Target, a helix-turn-helix domain protein from Bacteroidota: MSKIKEPTYEDVRKELSEEEIVESFVFRSTMTAEERKQADEEFRKLRFERLKEMSDEQILQSELMRMKLLMKDYFNQSEFMASYSFSSQLKQYIGLLKKSSTDFAADLDIHKTKLSRILNDKESPNLELMYRLEHHSNNMIPATYWYRLHSRKLEEDIKLDTEKRAVEYKRVKNKLTFKKSA

Starting binder, a 123-residue nanobody (VHH): QVQLVESGGGLVQAGGSLRLSCAASGATFPILTMTWFRQAPGKEREFVAAVAPLDGYTTYLPSVKGRFTISRDNAKNTVYLQMSSLKPEDTAVYYCGGSYLYLAYRAEFVDYWGQGTQVTVSS

This is the structural model for those sequences.
């Protein structure tokens, strides 16, 4: 007699560790409004109890997963947001580690001055750094995500760059012209 | 660094309401999880509420859910705690906090603290 599989501690821990697969702890769409409210309340209690039991390693893993998923959601939007710049997200990444910037720079085999310049938008990140970040996170945040954050900032810079655009326009000769069809 | 300054505390009757404010300085406010903790005399600092950066997700201590509402205004670098249906057991010093973690439910996860504001609920 096995009617409903109840989650074990390992099932709950696995779901926390493998957030990338949105396994439905979600209730069926046929639930009444009252059933949904009761289930939501019970889920909140379980989630809070799980938070209190999480190890530092599990917390870090959850934080990285959330960071990745928020980046993924951002990539589905068209608008640039400054909080999703490479430097802002790297500040977030370093901040959740509770390590000094000097120690973090050493972990990535880069000079602390280079890291500081990247964090302050004085120097663009390169692919080597993005590969090291990917590996450092144990592949939790892919290098392609770090690249997409940076490329969106560059696109925004192009859209807003009226000064350099005006300078470069003056250097063009014989601009193409087209008749408007009526 | 980030500096946090709370205001809005005071004395209120049971069942009453208060709104706490926390003004933040510093460029990192938009990427911080903003939190409220409280500390009653002789007790440890206790998580009350948090509002995440970016998506604005909120988390509450179960005993205050439905009575307290946390919100943030990134344009003003300010976080708020609207407290209603106050009880004597809500009496505490309330601290604003900022954390780089989304799961900022423990005091040791908080990177920046305010100085606190007293809330006293009389019976």
């Amino acid at each position: 007699m096995s009617k409903i599989k109840e989650p074990t501690y390992e099932d709950v821990r696995k779901e926390l560790s493998e957030e990338e697969i949105v396994e439905s702890f979600v209730f069926r769409s046929t639930m009444t409004a009252e059933e949904r409210k009761q289930a939501d309340e019970e889920f909140r209690k379980l989630r809070f109890e799980r938070l209190k039991e999480m190890s530092d390693e599990q917390i870090l893993q959850s934080e990285l997963m959330r960071m990745k998923l928020l980046m993924k959601d951002y990539f589905n939007q068209s608008e640039f947001m400054a909080s999703y710049s490479f430097s802002s997200q790297l500040k977030q990444y370093i901040g959740l580690l509770k390590k000094s910037s000097t120690d973090f720079a050493a972990d990535l085999d880069i000079h602390k001055t280079k890291l500081s310049r990247i964090l302050n938008d004085k120097e663009s990140p390169n692919l080597e750094l993005m590969y090291r970040l990917e590996h450092h996170s144990n592949n939790m945040i892919p290098a392609t995500y770090w690249y997409r954050l940076h490329s969106r900032k560059l696109e925004e810079d192009i859209k807003l760059d009226t000064e350099k655009r005006a300078v470069e326009y003056k250097r063009v000769k014989n601009k193409l012209t087209f008749k408007k069809s009526a | 660094q980030v500096q946090l300054v709370e205001s809005g505390g005071g004395l209120v009757q049971a069942g009453g309401s208060l709104r706490l404010s926390c003004a933040a300085s510093g460029a990192t406010f938009p990427i911080l999880t903003m939190t409220w903790f409280r500390q009653a005399p002789g007790k440890e600092r206790e998580f009350v509420a948090a509002v995440a950066p970016l998506d604005g997700y909120t988390t509450y201590l179960p005993s205050v859910k439905g009575r307290f509402t946390i919100s943030r205004d990134n344009a003003k670098n300010t976080v708020y705690l609207q407290m209603s249906s106050l009880k004597p057991e809500d009496t505490a010093v309330y601290y604003c906090g900022g954390s780089y973690l989304y799961l900022a439910y423990r005091a040791e996860f908080v990177d920046y603290w305010g100085q606190g504001t007293q809330v006293t609920v009389s019976s």

Residues were numbered sequentially along each chain, not by an antibody scheme. The site was largely helical. The nanobody's CDR3 lay across target Leu51, Ile59, Glu63 and Leu96, its CDR2 met Arg66, Leu70 and Tyr84, its CDR1 reached Lys91 and Gln92, and its framework covered Phe48. All structures, and all judgments of whether binding rose, fell or held, came from computation rather than measurement. Substitutions below refer to the binder, and each step was made from, and compared with, the best design so far.

Step 1 was Thr59Glu/Leu101His/Arg106Tyr. Thr59 in CDR2 had no consistent target contact. In CDR3, Leu101 packed against target Glu63 and Leu96, while Arg106 grazed Met54, Asp56 and Ile59. Predicted affinity decreased, and the starting design was kept. The variant could not be placed reliably on the target. Polar histidine may have suited the Leu96 surface poorly, although its effect was not isolated.

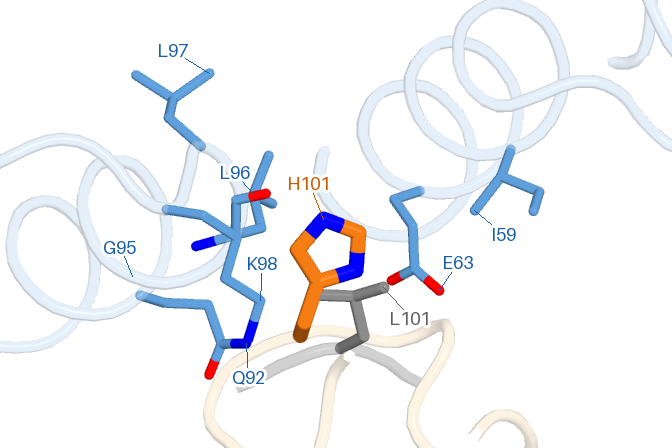
Leu101His, overlaid on the earlier pose, with the old side chain in gray, the new one in orange and target residues including Ile59, Glu63 and Leu96 in blue. Here and below, any dashes link polar atoms that lie close in one sampled model; the discussion ignores those that don't recur across predictions.

Step 2, Phe109Arg, replaced a CDR3 residue that lay against target Ile59 and made a backbone hydrogen bond to Lys98. The variant was expected to be a much weaker binder and was discarded. No dependable pose emerged. Exchanging a hydrophobic ring for a positive charge near Lys98 may have been unfavorable in this background.

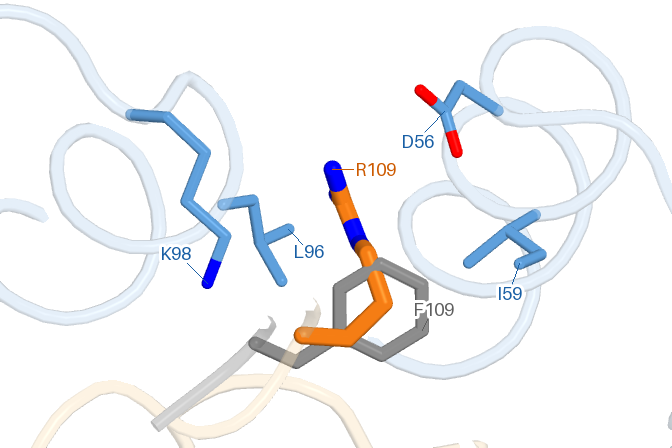
Phe109Arg with target Asp56, Ile59, Leu96 and Lys98.

Step 3 was Thr28Asp/Tyr105Phe/Phe109Arg. Thr28 in CDR1 had no regular partner, Tyr105 in CDR3 packed against target Leu51 and hydrogen-bonded to its backbone, and Phe109 contacted Ile59 and Lys98. Predicted affinity increased, making this the best design so far. Asp28 lightly touched target Lys91, Phe105 stayed on Leu51, and Arg109 lay against Ile59 while hydrogen-bonding to the backbone of Lys52 and Met54. Binder Pro53 gained a backbone hydrogen bond to Arg66, Leu101 reached Ile59, and Leu103 lost its packing against Glu63. Because Phe109Arg alone had been predicted harmful, the gain evidently required one or both of its companions, which perhaps let the arginine reach those backbone carbonyls.

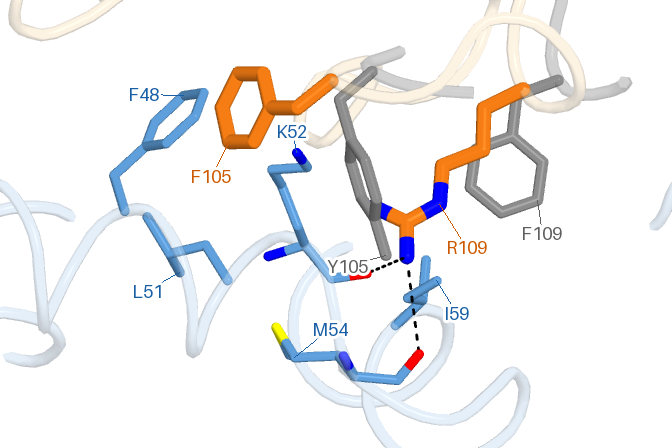
Phe109Arg and Tyr105Phe with target Leu51, Lys52, Met54 and Ile59.

Step 4, Phe105Asn, changed the ring resting on target Leu51. It was predicted to be very harmful, and Phe105 was retained. Asn105 only brushed Phe48 and Leu51. A short polar amide probably could not cover this hydrophobic surface as phenylalanine and tyrosine had.

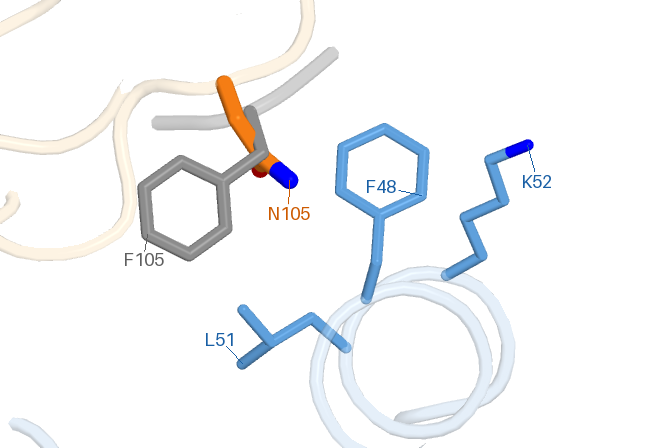
Phe105Asn with target Phe48, Leu51 and Lys52.

Step 5 was Tyr102Phe/Leu103Phe/Arg109Pro, all in CDR3. Tyr102 hydrogen-bonded to target Ser62 and packed against Glu63 and Arg66, Leu103 lay on Met54 and Ile59, and both made backbone hydrogen bonds to Glu63. Arg109 held the Lys52 and Met54 backbone. The variant was far inferior by the score and was dropped. Its placement was uncertain. Losing the Tyr102 hydroxyl, losing the arginine's hydrogen bonds or constraining the loop with proline could each have contributed.

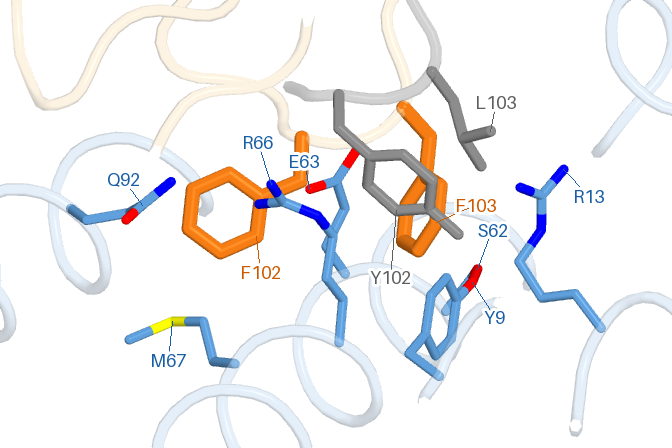
Tyr102Phe and Leu103Phe, overlaid on the earlier pose, with target Ser62, Glu63 and Arg66.

Step 6, Leu103Tyr, altered the residue that packed against target Met54 and Ile59 and bonded through its backbone to Glu63. The variant was expected to be a stronger binder and became the best design so far. Tyr103 kept the backbone bond and spread across Leu51, Met54, Ser62 and Glu63, suggesting that a large ring with a polar tip filled this mixed surface better. In CDR2, Asp55 gained packing and a hydrogen bond with target Tyr9 and a salt bridge with Arg13. Binder Pro53 lost its bond to Arg66, and framework Lys65 left Arg44.

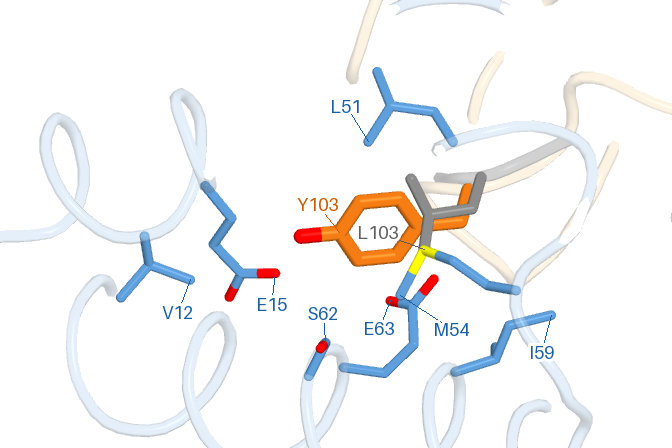
Leu103Tyr with target Leu51, Met54, Ser62 and Glu63.

Step 7 was Tyr57Arg, at a CDR2 position that leaned on target Arg13. Predicted affinity was essentially unchanged, and Tyr57 stayed. Arg57 sat near the like charge of target Arg66, and binder Asp55 lost Tyr9 and Arg13. The lack of a clear penalty suggested that these CDR2 contacts contributed little.

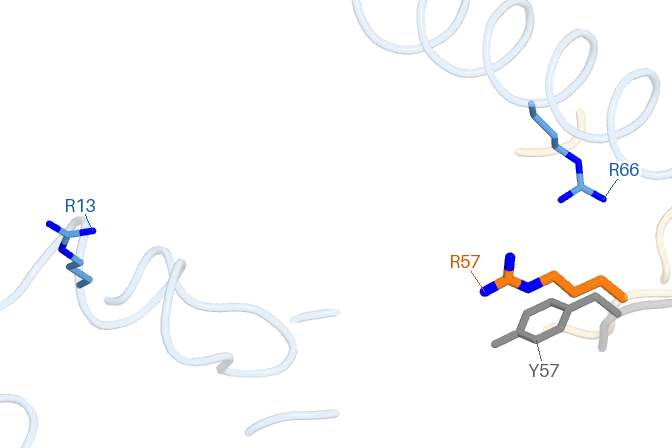
Tyr57Arg with target Arg13 and Arg66.

Step 8 was Pro30Ser/Tyr100Ala/Arg109Ser. Pro30 in CDR1 skimmed target Ser83, Tyr100 in CDR3 covered Gly95, and Arg109 contacted Lys52, Met54 and Ile59. Predicted affinity fell sharply, so the set was rejected. No trustworthy complex was obtained. Shortening both CDR3 side chains plausibly removed packing and hydrogen bonds, including the close fit that a ring can make over a helical glycine.

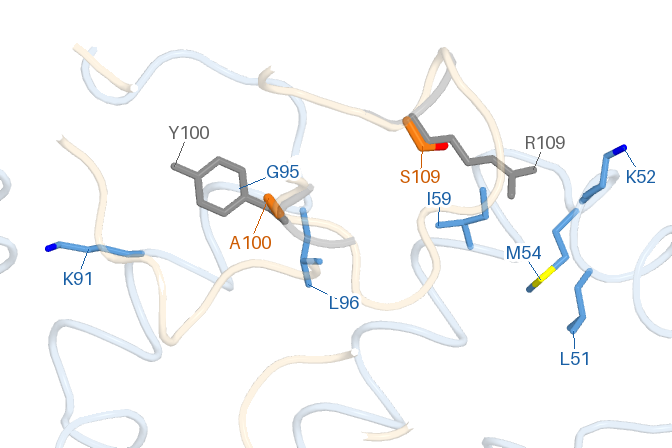
Arg109Ser and Tyr100Ala, overlaid on the earlier pose, with target Lys52, Met54, Ile59 and Gly95.

Step 9 was Ala27Ser/Arg106Thr/Arg109Glu. Ala27 in CDR1 made no lasting contact, Arg106 packed against target Lys52 and formed a salt bridge with Glu53, and Arg109 bonded to the neighboring backbone. The combination was predicted to be strongly harmful and was not kept. Its binding mode was unresolved. Threonine could not form the salt bridge, and glutamate could not donate hydrogen bonds to carbonyls, so either loss may have mattered.

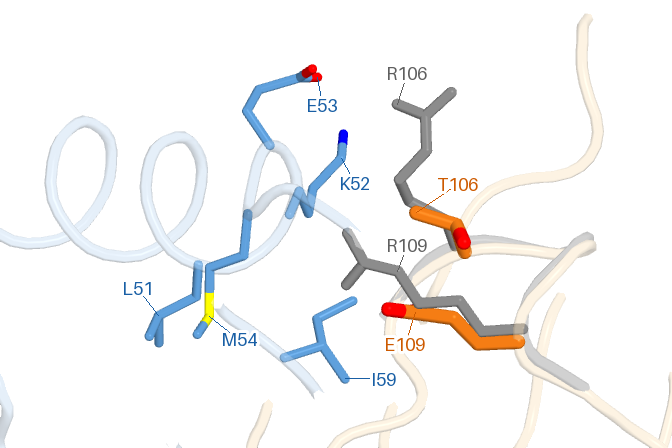
Arg109Glu and Arg106Thr, overlaid on the earlier pose, with target Lys52, Glu53, Met54 and Ile59.

Step 10, Tyr102Lys, replaced a residue that lay against target Arg66 and made a backbone hydrogen bond to Glu63. The variant was expected to bind far more weakly, and Tyr102 was retained. No reliable pose was found. Lysine presumably gave up the ring's packing while bringing a positive charge close to Arg66.

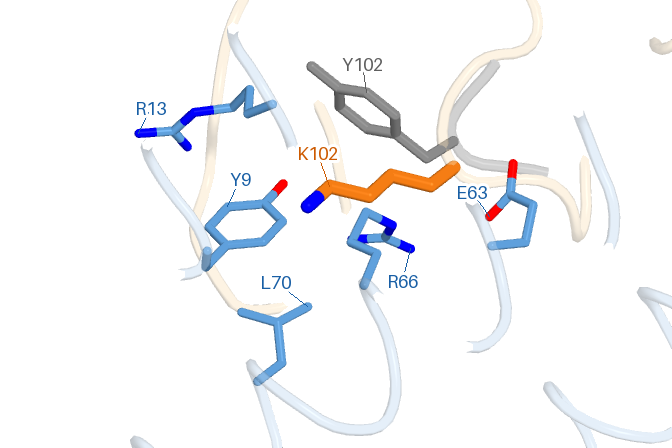
Tyr102Lys, overlaid on the earlier pose, with target Glu63, Arg66 and Leu70.

Step 11 was Ile31Thr/Tyr103Ser/Arg109Trp. Ile31 in CDR1 packed against target Lys91 and Gln92, Tyr103 spanned Leu51, Met54, Ser62 and Glu63, and Arg109 contacted Lys52, Met54 and Ile59. The variant was greatly inferior by the score and was set aside. Thr31 scarcely reached Ser88 and Gln92. Ser103 hydrogen-bonded to Arg47 and Glu63 and still met Leu51, but lost Met54 and Ser62. Trp109 kept Ile59 and exchanged the bonds to the target backbone for one to Asp56. Binder Tyr102 and Phe105 gained packing, while Asp55 lost Tyr9 and Arg13. The new contacts apparently did not compensate for those lost.

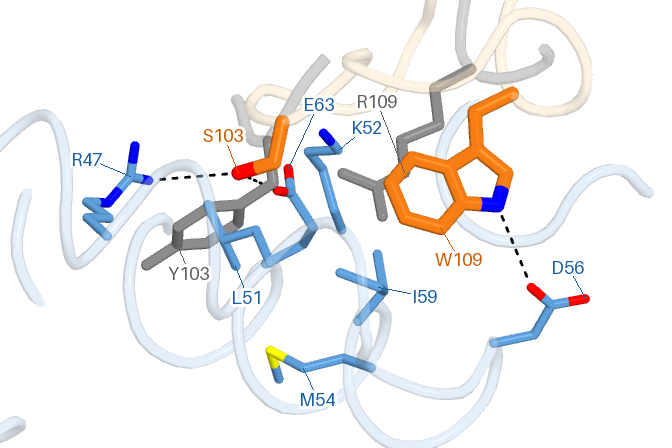
Tyr103Ser and Arg109Trp with target Arg47, Leu51, Asp56, Ile59 and Glu63.

Step 12 was Ile31Asn/Asp55Trp/Tyr57Glu. Ile31 rested on target Lys91 and Gln92, Asp55 engaged Tyr9 and Arg13, and Tyr57 also met Arg13. Predicted affinity decreased steeply, and none of these was carried forward. The complex could not be modelled with confidence. A polar residue at 31 or a bulky one at 55 might have been responsible, but the effects could not be separated.

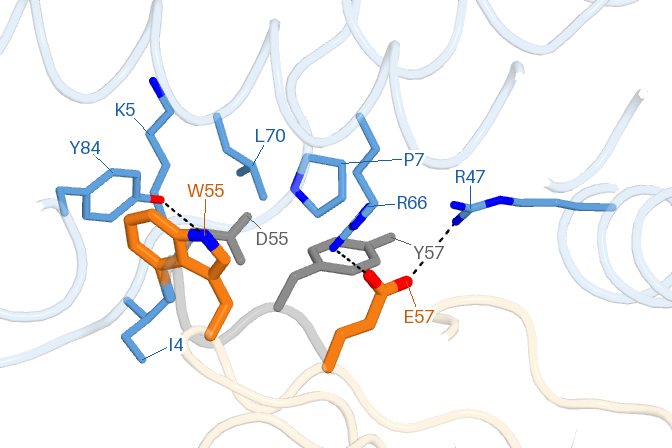
Asp55Trp and Tyr57Glu with target residues including Arg66, Leu70 and Tyr84.

Step 13 was Tyr103Leu/Phe105Tyr/Arg109Leu. Tyr103 covered target Leu51, Met54, Ser62 and Glu63, Phe105 lay on Leu51, and Arg109 contacted Lys52, Met54 and Ile59. The variant was expected to be a weaker binder and was not adopted. Leu103 lost Ser62, Tyr105 remained on Leu51, and Leu109 packed against Ile59 with a backbone hydrogen bond to Lys98. Binder Arg106 took over the bonds to the Lys52 and Met54 backbone and paired with Asp56, perhaps limiting the damage, while Asp55 lost Tyr9 and Arg13. The decline was consistent with the preference for Tyr103 in step 6.

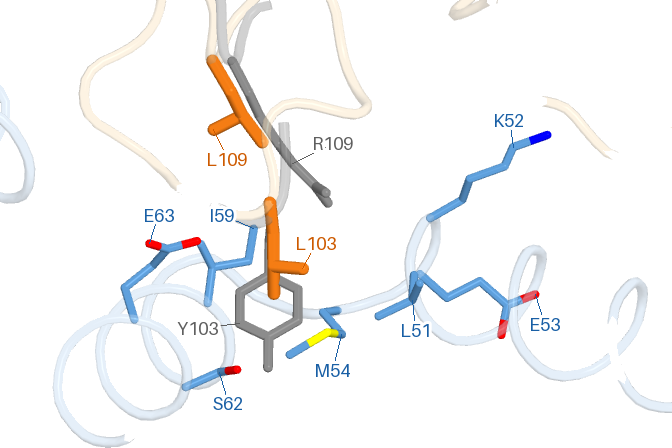
Tyr103Leu and Arg109Leu with target Leu51, Lys52, Met54, Ile59 and Ser62.

Step 14, Ile31Leu, changed the side chain lying against target Lys91 and Gln92. It was predicted to be harmless but brought no clear gain, so Ile31 was kept. Leu31 packed against Ser88 and Lys91 and made a backbone hydrogen bond to Gln92. An aliphatic residue of equal size seemed to serve equally well.

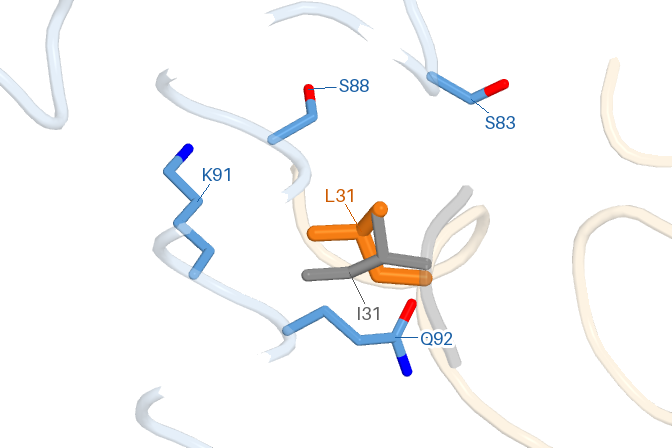
Ile31Leu with target Ser88, Lys91 and Gln92.

Step 15, Tyr57Trp, enlarged the ring beside target Arg13. Predicted affinity stayed about level, and the substitution was not taken up. Trp57 made no persistent contact, and binder Asp55 again lost Tyr9 and Arg13, supporting the inference that this region was peripheral.

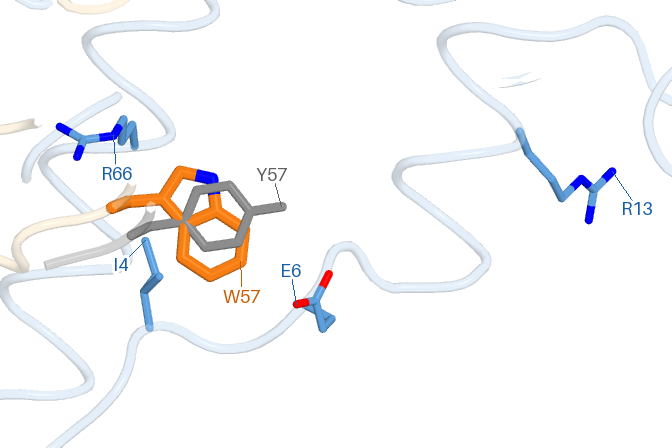
Tyr57Trp with target Arg13 and Arg66.

The best design overall came from step 6 and carried Thr28Asp/Leu103Tyr/Tyr105Phe/Phe109Arg. It was expected to be a much stronger binder than the starting nanobody, although its modelled interface, in which Asp28 formed a salt bridge with target Lys91, was only moderately certain.

Final sequence: QVQLVESGGGLVQAGGSLRLSCAASGADFPILTMTWFRQAPGKEREFVAAVAPLDGYTTYLPSVKGRFTISRDNAKNTVYLQMSSLKPEDTAVYYCGGSYLYYAFRAERVDYWGQGTQVTVSS

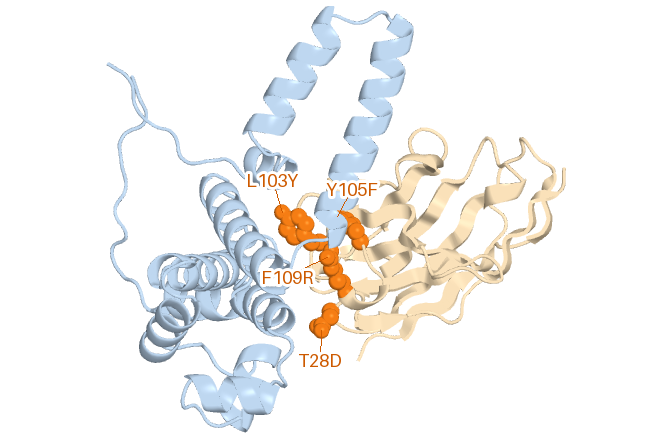
The whole final complex, with the target in pale blue, the binder in pale orange and side chains that differ from the start as orange spheres.

Overall, the predictions favored an interface carried by an aromatic-rich CDR3. The clearest preferences were tyrosine at binder position 102 against target Arg66, tyrosine at 103 across Leu51, Met54, Ser62 and Glu63, and a ring at 105 on Leu51, with the backbone at 102 and 103 bonded to Glu63. Arg109 suited the target's Lys52 and Met54 backbone, but was favored only when introduced with Asp28 and Phe105. Binder Tyr100 over Gly95, Leu101 on Leu96 and Arg106 beside Glu53 appeared worth keeping, though none was tested alone. Position 31 accepted isoleucine or leucine, and 57 tolerated arginine or tryptophan. The predictions argued against lysine at 102, asparagine at 105 and, less directly, trading large CDR3 side chains for small or polar ones.